Designing an antibody Fv against a molybdopterin synthase sulfur carrier subunit

A phenylalanine on a strand of the target stood out in a site that also held arginines, acidic residues and several loops. That target was the molybdopterin synthase sulfur carrier subunit from the FCB group of bacteria, and the binder was an antibody Fv. Every structure and every effect on binding described here came from computation, not from experiment.

Target sequence: MKLRVLFFAACREITGTRELEIEVADGSNVGDLRRDLGERFPALKRMGSALSAAVNADYCGDSVVLVEGDEVSFLPPVSGG

Starting design: VH: EVQLVESGGGLIQPGGSLRLSCAASGLTLRGKSMSWVRQAPGKGLEWVSVIFARDKTHYADSVKGRFTISRDNSKNTLYLQMNSLRAEDTAVYYCARLIGSKNSWGQGTLVTVSS VL: DIQMTQSPSSLSASVGDRVTITCQASQDVLDALNWYQQKPGKAPKLLIYDATTLKTGVPSRFSGSGSGTDFTFTISSLQPEDIATYYCQQGLTKSKTFGQGTRLEIK

Backbone model:
Amino acid sequence: MKLRVLFFAACREITGTRELEIEVADGSNVGDLRRDLGERFPALKRMGSALSAAVNADYCGDSVVLVEGDEVSFLPPVSGG
Amino acid sequence: EVQLVESGGGLIQPGGSLRLSCAASGLTLRGKSMSWVRQAPGKGLEWVSVIFARDKTHYADSVKGRFTISRDNSKNTLYLQMNSLRAEDTAVYYCARLIGSKNSWGQGTLVTVSS
Amino acid sequence: DIQMTQSPSSLSASVGDRVTITCQASQDVLDALNWYQQKPGKAPKLLIYDATTLKTGVPSRFSGSGSGTDFTFTISSLQPEDIATYYCQQGLTKSKTFGQGTRLEIK
């Protein structure tokens, strides 16, 4: 299935893009996608648990199952001040 | 080349309903986030609504409960159903994709809500 | 919702002047900040996205800087065709909120 992945701030710097279309196995969850992206972009893997995910603009955990056309965002920690 | 063409604007009385359409070409709307943005005469831009994949929607507080964003993927068309219209809803309505380098706007359609 | 506050609301400058417009977000929006130019009767035109990235075809006199909550838009040498209203817009959250606009005129 094809997904659109959005990268913000440090994630955009690491990947060189705001938006990436990626193909993953049907039935993949956010954790599977995170792992696949970490293999492609080792600096994302090094961010570990500090890297938040959102599906269709809702923050979510790694167990959320993805469907074709989902927008998945990866965000570094948002500064409180 | 991406083109977004709005239609369905016009003059309507307060309390009335109107449906705006935005026909897209050069862009497949399925699975993409799309927004409506409005601009009252002589005023600034106001984001109105967004639709995401799986038809997840979000609205500005000023229109929540009265407006409904939707799309028909078979017609590659975005819609805004506007109910219980008020004078302050008078504006040019744009459909737009508001994502980074993929940013696209239509030409707008005017909605006038007046007695 | 994230509120976006632009300063100034309007300004006049001479051709060749350096023009600066600021935008402040009520919450951290990372680098998800766009700048638009709008001329009367036209749809907004994207100039800068991701806070600092100049859209292809936009003159190099336009630039953007900042991250987090404080952003700056600059025209290094004002030209007559730059008369317009300028808007910032955050693209991080579901609500794609705009600043109130800055009207730029030539003296």

Binder residues carry the prefix H: for the heavy chain or L: for the light chain, and target residues carry none. Numbering is sequential along each chain.

The first mutant was H:I99E, in CDR-H3, where the isoleucine only grazed E19 and E71. It was predicted to gain affinity over the starting design. The glutamate formed a salt bridge with R4, which probably outweighed its closeness to the negative E71 and the loss of a hydrogen bond from H:S33 to E71. The mutation was carried forward.

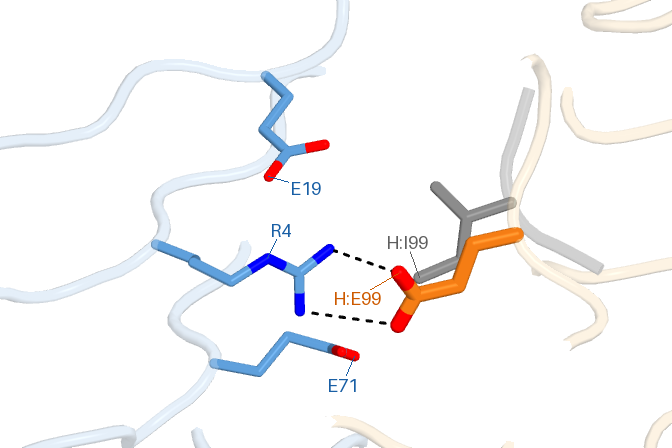
H:I99E near R4, E19 and E71, with the old side chain in gray, the new one in orange and target residues in blue. Each close-up shows one of several predicted models, with close polar atoms joined by dashes; the text goes by what most predictions agree on, which may be fewer bonds.

Next came H:F52L/L:D28E. The CDR-H2 phenylalanine had rested against N56 and A57, while the CDR-L1 aspartate had touched V78 and hydrogen-bonded to S79. The predicted change in binding was a decrease from the best design so far. The mutant could not be placed on the target with confidence, so no contacts were available to explain the loss, and the pair was dropped.

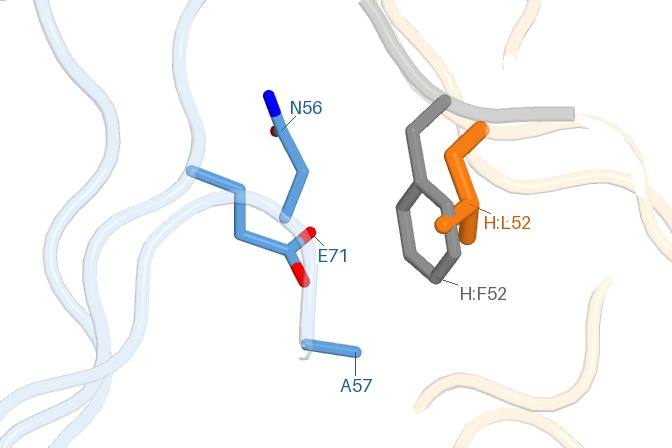
H:F52L, one mutation of the pair, with N56, A57 and E71.

H:F52L was then made alone, again removing the ring beside N56 and A57. This binder was expected to bind more weakly and was not kept. Leucine reached the same residues, but perhaps covered them less well than a broad, flat ring. Contacts also shifted elsewhere, including the loss of a salt bridge between L:D31 and R18, so the cause may not have been purely local.

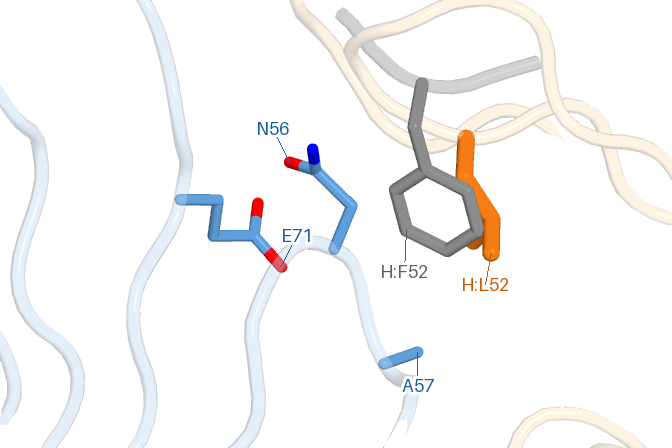
H:F52L alone, with N56, A57 and E71.

L:G91W changed a CDR-L3 glycine that had no lasting contact with the target. In the model, it appeared to leave the binder far better at binding. The tryptophan lay against F8 and R18. An indole can pair with both an aromatic ring and an arginine side chain, and it probably filled space that glycine had left empty. It joined H:I99E in the best design so far.

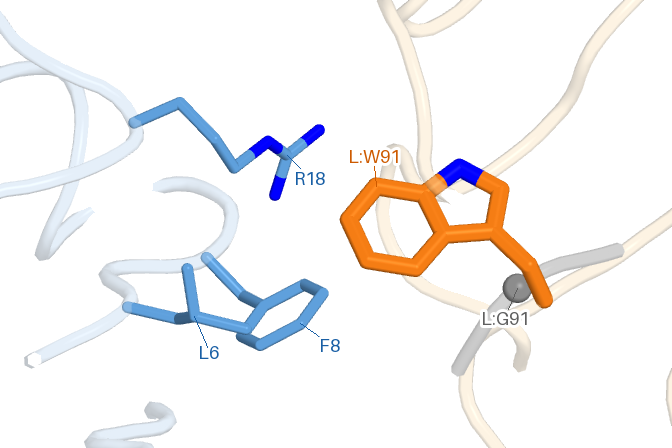
L:G91W with L6, F8 and R18.

H:G100P replaced another glycine without steady target contacts, this one in CDR-H3. Predicted binding strength seemed lower than for the best design so far, and glycine stayed. Proline made no steady contact either, so the contacts did not explain the result. Its ring may have restricted a backbone shape that the loop needed.

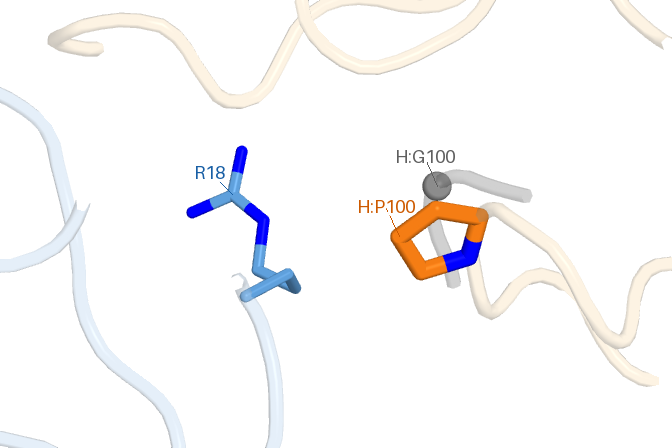
H:G100P with R18.

L:L30G removed a CDR-L1 side chain nestled among F8, A9, L75, P76 and V78. Computed binding was sharply down, and the mutation was discarded. Glycine retained only a glancing contact with A9, and the neighboring L:D31 stopped packing against that alanine. The leucine had probably been burying this nonpolar patch, which glycine could not cover.

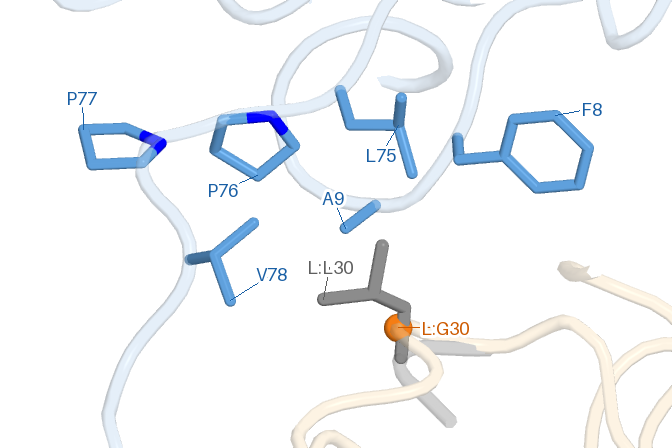
L:L30G with F8, A9, L75, P76, P77 and V78.

L:D31Q altered the next residue along. The aspartate had touched A9, hydrogen-bonded to its backbone and formed salt bridges with R12 and R18, while its own backbone hydrogen-bonded to R18. The mutant showed a large predicted loss in affinity and was set aside. No reliable bound arrangement emerged. Glutamine is longer and neutral, so it likely could neither fit the same space nor balance the arginines.

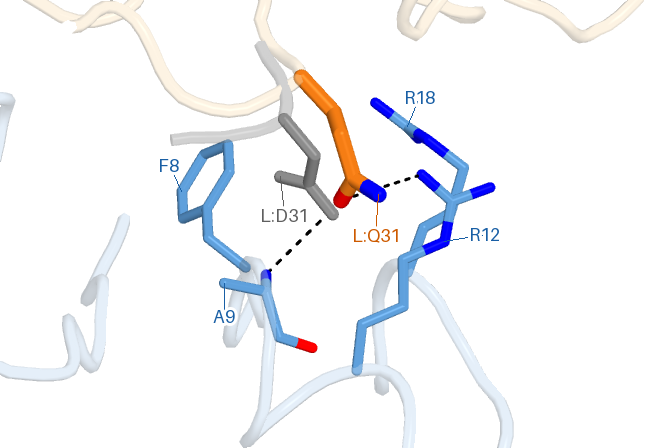
L:D31Q with F8, A9, R12 and R18.

H:A53Y enlarged a CDR-H2 alanine that had only brushed N56 and G69. The computed effect was a decrease in binding, and alanine was retained. The tyrosine did hydrogen-bond to the backbone of E68 and lean on G69, which left the loss unexplained. New contacts do not necessarily repay the cost of accommodating a large side chain.

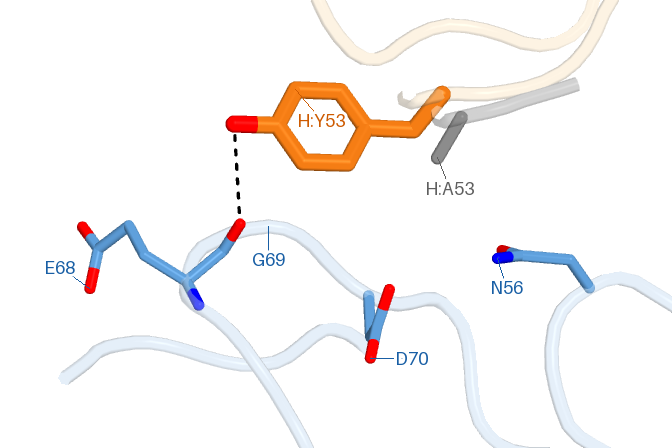
H:A53Y with N56, E68, G69 and D70.

H:R54Y/H:K102D replaced two positive residues. The CDR-H2 arginine had lain against V67 and formed a salt bridge with D70, and the CDR-H3 lysine had paired with E19. This binder was predicted to bind much more weakly and was not kept. Its placement was uncertain. Withdrawing positive partners from acidic target residues was a plausible cause, though the share of each mutation was unknown.

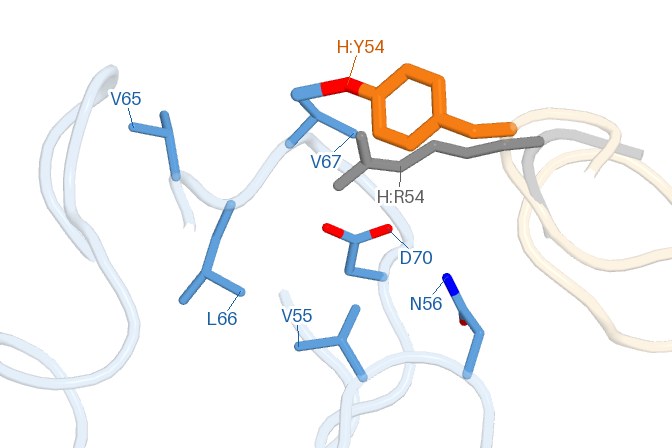
H:R54Y with N56, V65, V67 and D70 among the surrounding target residues.

In H:R97V/L:L92S, the original CDR-H3 arginine had sat near the like charge of R4, and the CDR-L3 leucine had contacted F8 and L75. In the model, the pair appeared to leave the binder worse at binding, so both were dropped. Valine made no steady contact, and serine only skimmed F8. Lost nonpolar packing may have outweighed any relief from repulsion, but neither mutation was tested alone.

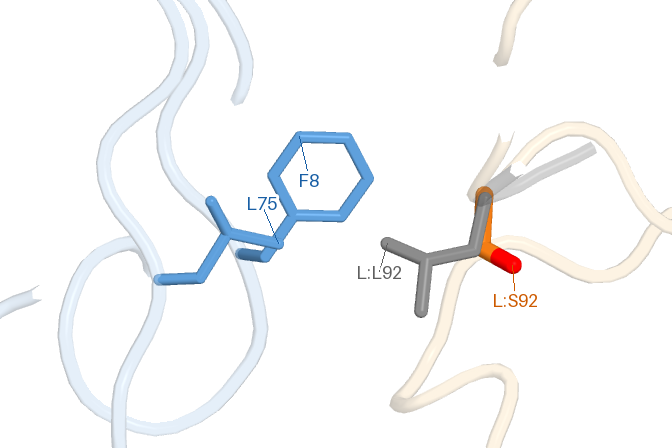
L:L92S with F8 and L75.

H:E99I restored the starting isoleucine, replacing a glutamate that bridged to R4 while lying near E19 and E71. Modelled binding strength seemed lower than for the best design so far. Isoleucine made only faint contact with E71. This agreed with the first mutant in suggesting that the salt bridge was worth the nearby repulsion, and glutamate stayed.

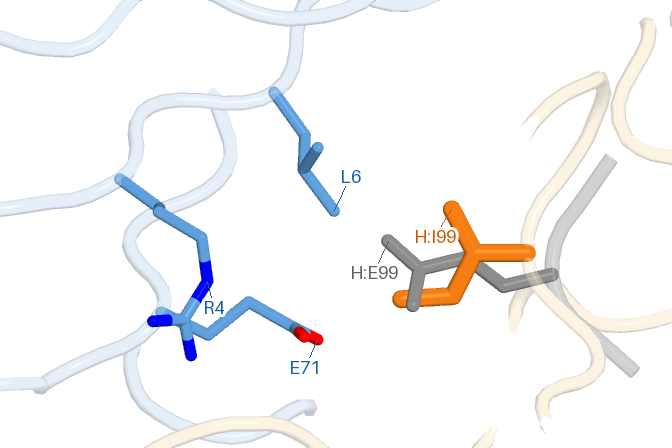
H:E99I with R4, L6 and E71.

L:D31F/L:W91Y changed both the aspartate that engaged A9, R12 and R18 and the tryptophan lying against F8 and R18. Predicted binding was far down, with no dependable structure for the complex, and the pair was discarded. Given the result for L:D31Q, losing the aspartate could have been enough, so this mutant said little about tyrosine at L:91.

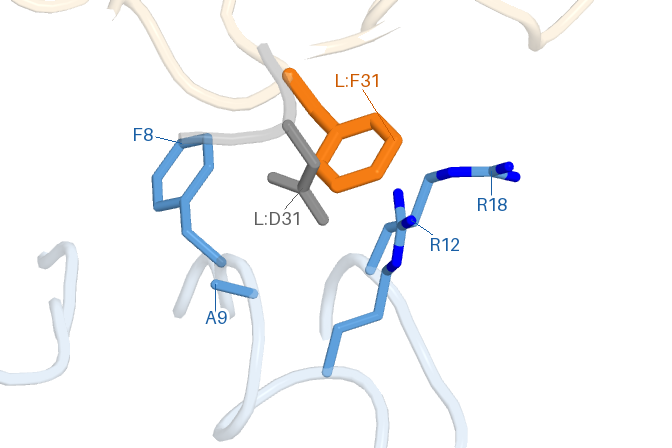
L:D31F with F8, A9, R12 and R18.

H:G31N/L:T93I changed a CDR-H1 glycine that scarcely reached G69 and a CDR-L3 threonine with no persistent contact. The mutant showed a predicted gain in affinity over the best design so far. Asparagine settled against G69, and isoleucine fitted among F8, A54, A57, Y59 and L75. Meanwhile, H:R54 took over the contact with N56 from H:F52. Filling a largely nonpolar hollow was a plausible source of the gain, but the two contributions were not separated. Both mutations were carried forward.

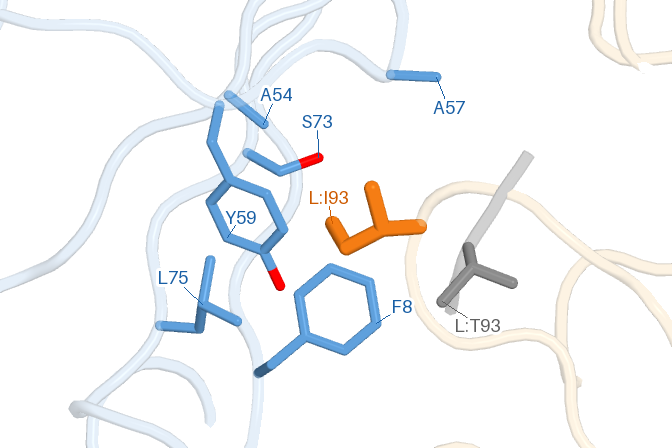
L:T93I with F8, A54, A57, Y59, S73 and L75.

On this new background, L:D31Y replaced the aspartate that still held A9, R12 and R18. The prediction was a large decrease in binding, and the mutation was rejected. The complex could not be modelled confidently. Tyrosine can form hydrogen bonds, but its bulky, uncharged ring was probably a poor substitute for a carboxylate beside two arginines.

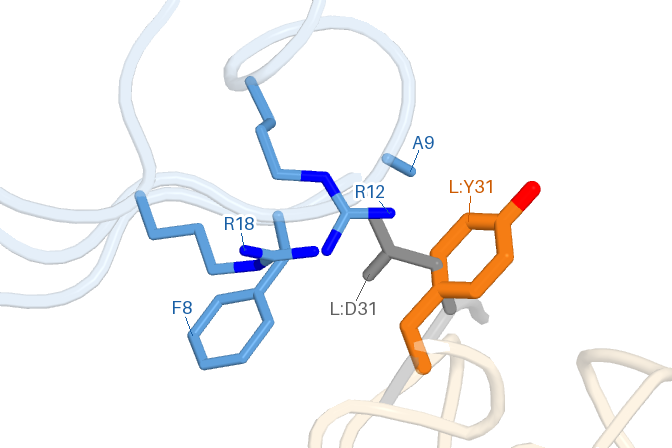
L:D31Y with F8, A9, R12 and R18.

L:I93Y put an aromatic side chain where isoleucine had contacted F8, A54, A57, Y59 and L75. This binder was expected to bind more weakly, so isoleucine stayed. Tyrosine gave up all of those contacts and merely grazed V78, and H:R54 lost its packing against N56. The hollow apparently suited a compact, branched side chain better than a long ring with a polar tip.

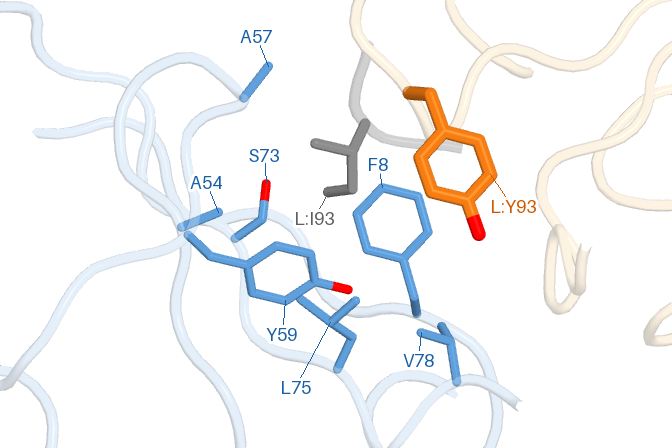
L:I93Y with F8, A54, A57, Y59, L75 and V78.

L:D31V/L:D50Y replaced two aspartates, in CDR-L1 and CDR-L2, that each formed salt bridges with R12 and R18. In the model, the pair appeared to leave the binder far worse at binding, and it was dropped. No trustworthy placement was found. The arginines had presumably lost their acidic partners, although the separate importance of L:D50 remained open.

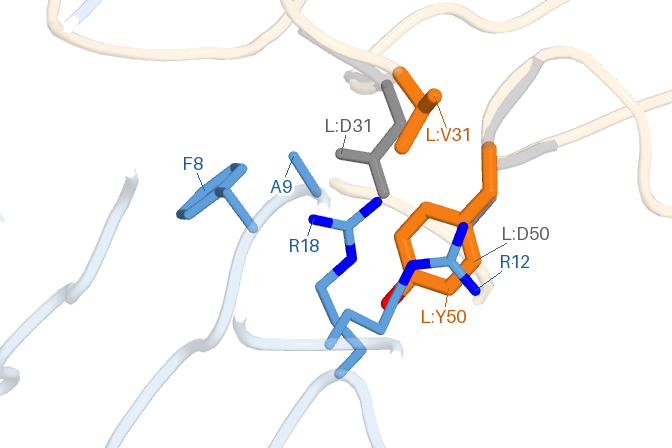
L:D31V/L:D50Y laid onto the earlier design's pose, with F8, A9, R12 and R18.

H:N31R/L:D31Y exchanged the asparagine resting on G69 along with the aspartate facing A9, R12 and R18. Computed binding was steeply down, the bound arrangement was uncertain, and neither mutation was kept. Since L:D31Y alone had already brought a large predicted loss, the arginine could not be judged.

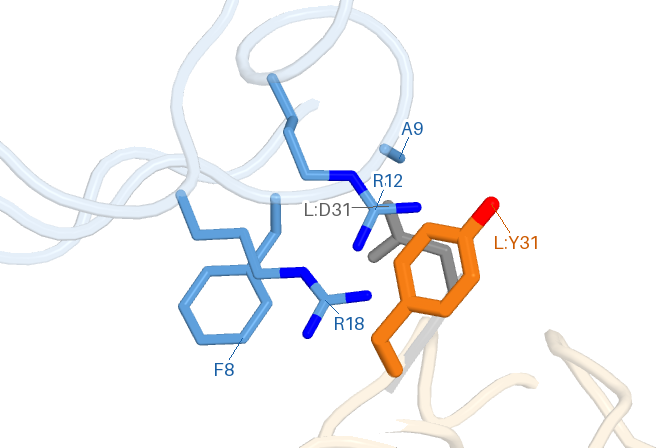
L:D31Y, one mutation of the pair, with F8, A9, R12 and R18.

The best design overall was H:G31N/H:I99E/L:G91W/L:T93I. It was predicted to bind far better than the starting design, and its interface was modelled with confidence.

Final design: VH: EVQLVESGGGLIQPGGSLRLSCAASGLTLRNKSMSWVRQAPGKGLEWVSVIFARDKTHYADSVKGRFTISRDNSKNTLYLQMNSLRAEDTAVYYCARLEGSKNSWGQGTLVTVSS VL: DIQMTQSPSSLSASVGDRVTITCQASQDVLDALNWYQQKPGKAPKLLIYDATTLKTGVPSRFSGSGSGTDFTFTISSLQPEDIATYYCQQWLIKSKTFGQGTRLEIK

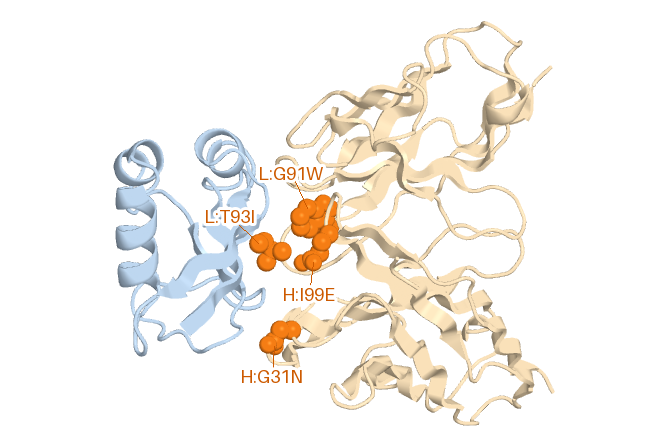
The whole final complex, with the target in pale blue, the binder in pale orange and side chains that differ from the start as orange spheres.

Taken together, the predictions favored a binder that covered F8 and its surroundings with well-fitted nonpolar side chains. That meant leucine at L:30 against A9, L75, P76 and V78, tryptophan at L:91 against F8 and R18, and isoleucine at L:93 in the hollow by A54 and Y59. Phenylalanine was preferred to leucine at H:52, beside A57. Leucine at L:92 and asparagine at H:31 were supported only by double mutants.

The predictions also favored matching the target's charges. The clearest case was aspartate at L:31, facing R12 and R18, since every mutant lacking it suffered a large predicted loss. Glutamate at H:99, facing R4, was supported by both its introduction and its reversal. An acid at L:50 and positive residues at H:54 and H:102 fitted the same pattern on less direct evidence. The changes to avoid were removing the charge at L:31, stripping the side chain from L:30, placing proline at H:100, and putting tyrosine at H:53 or L:93.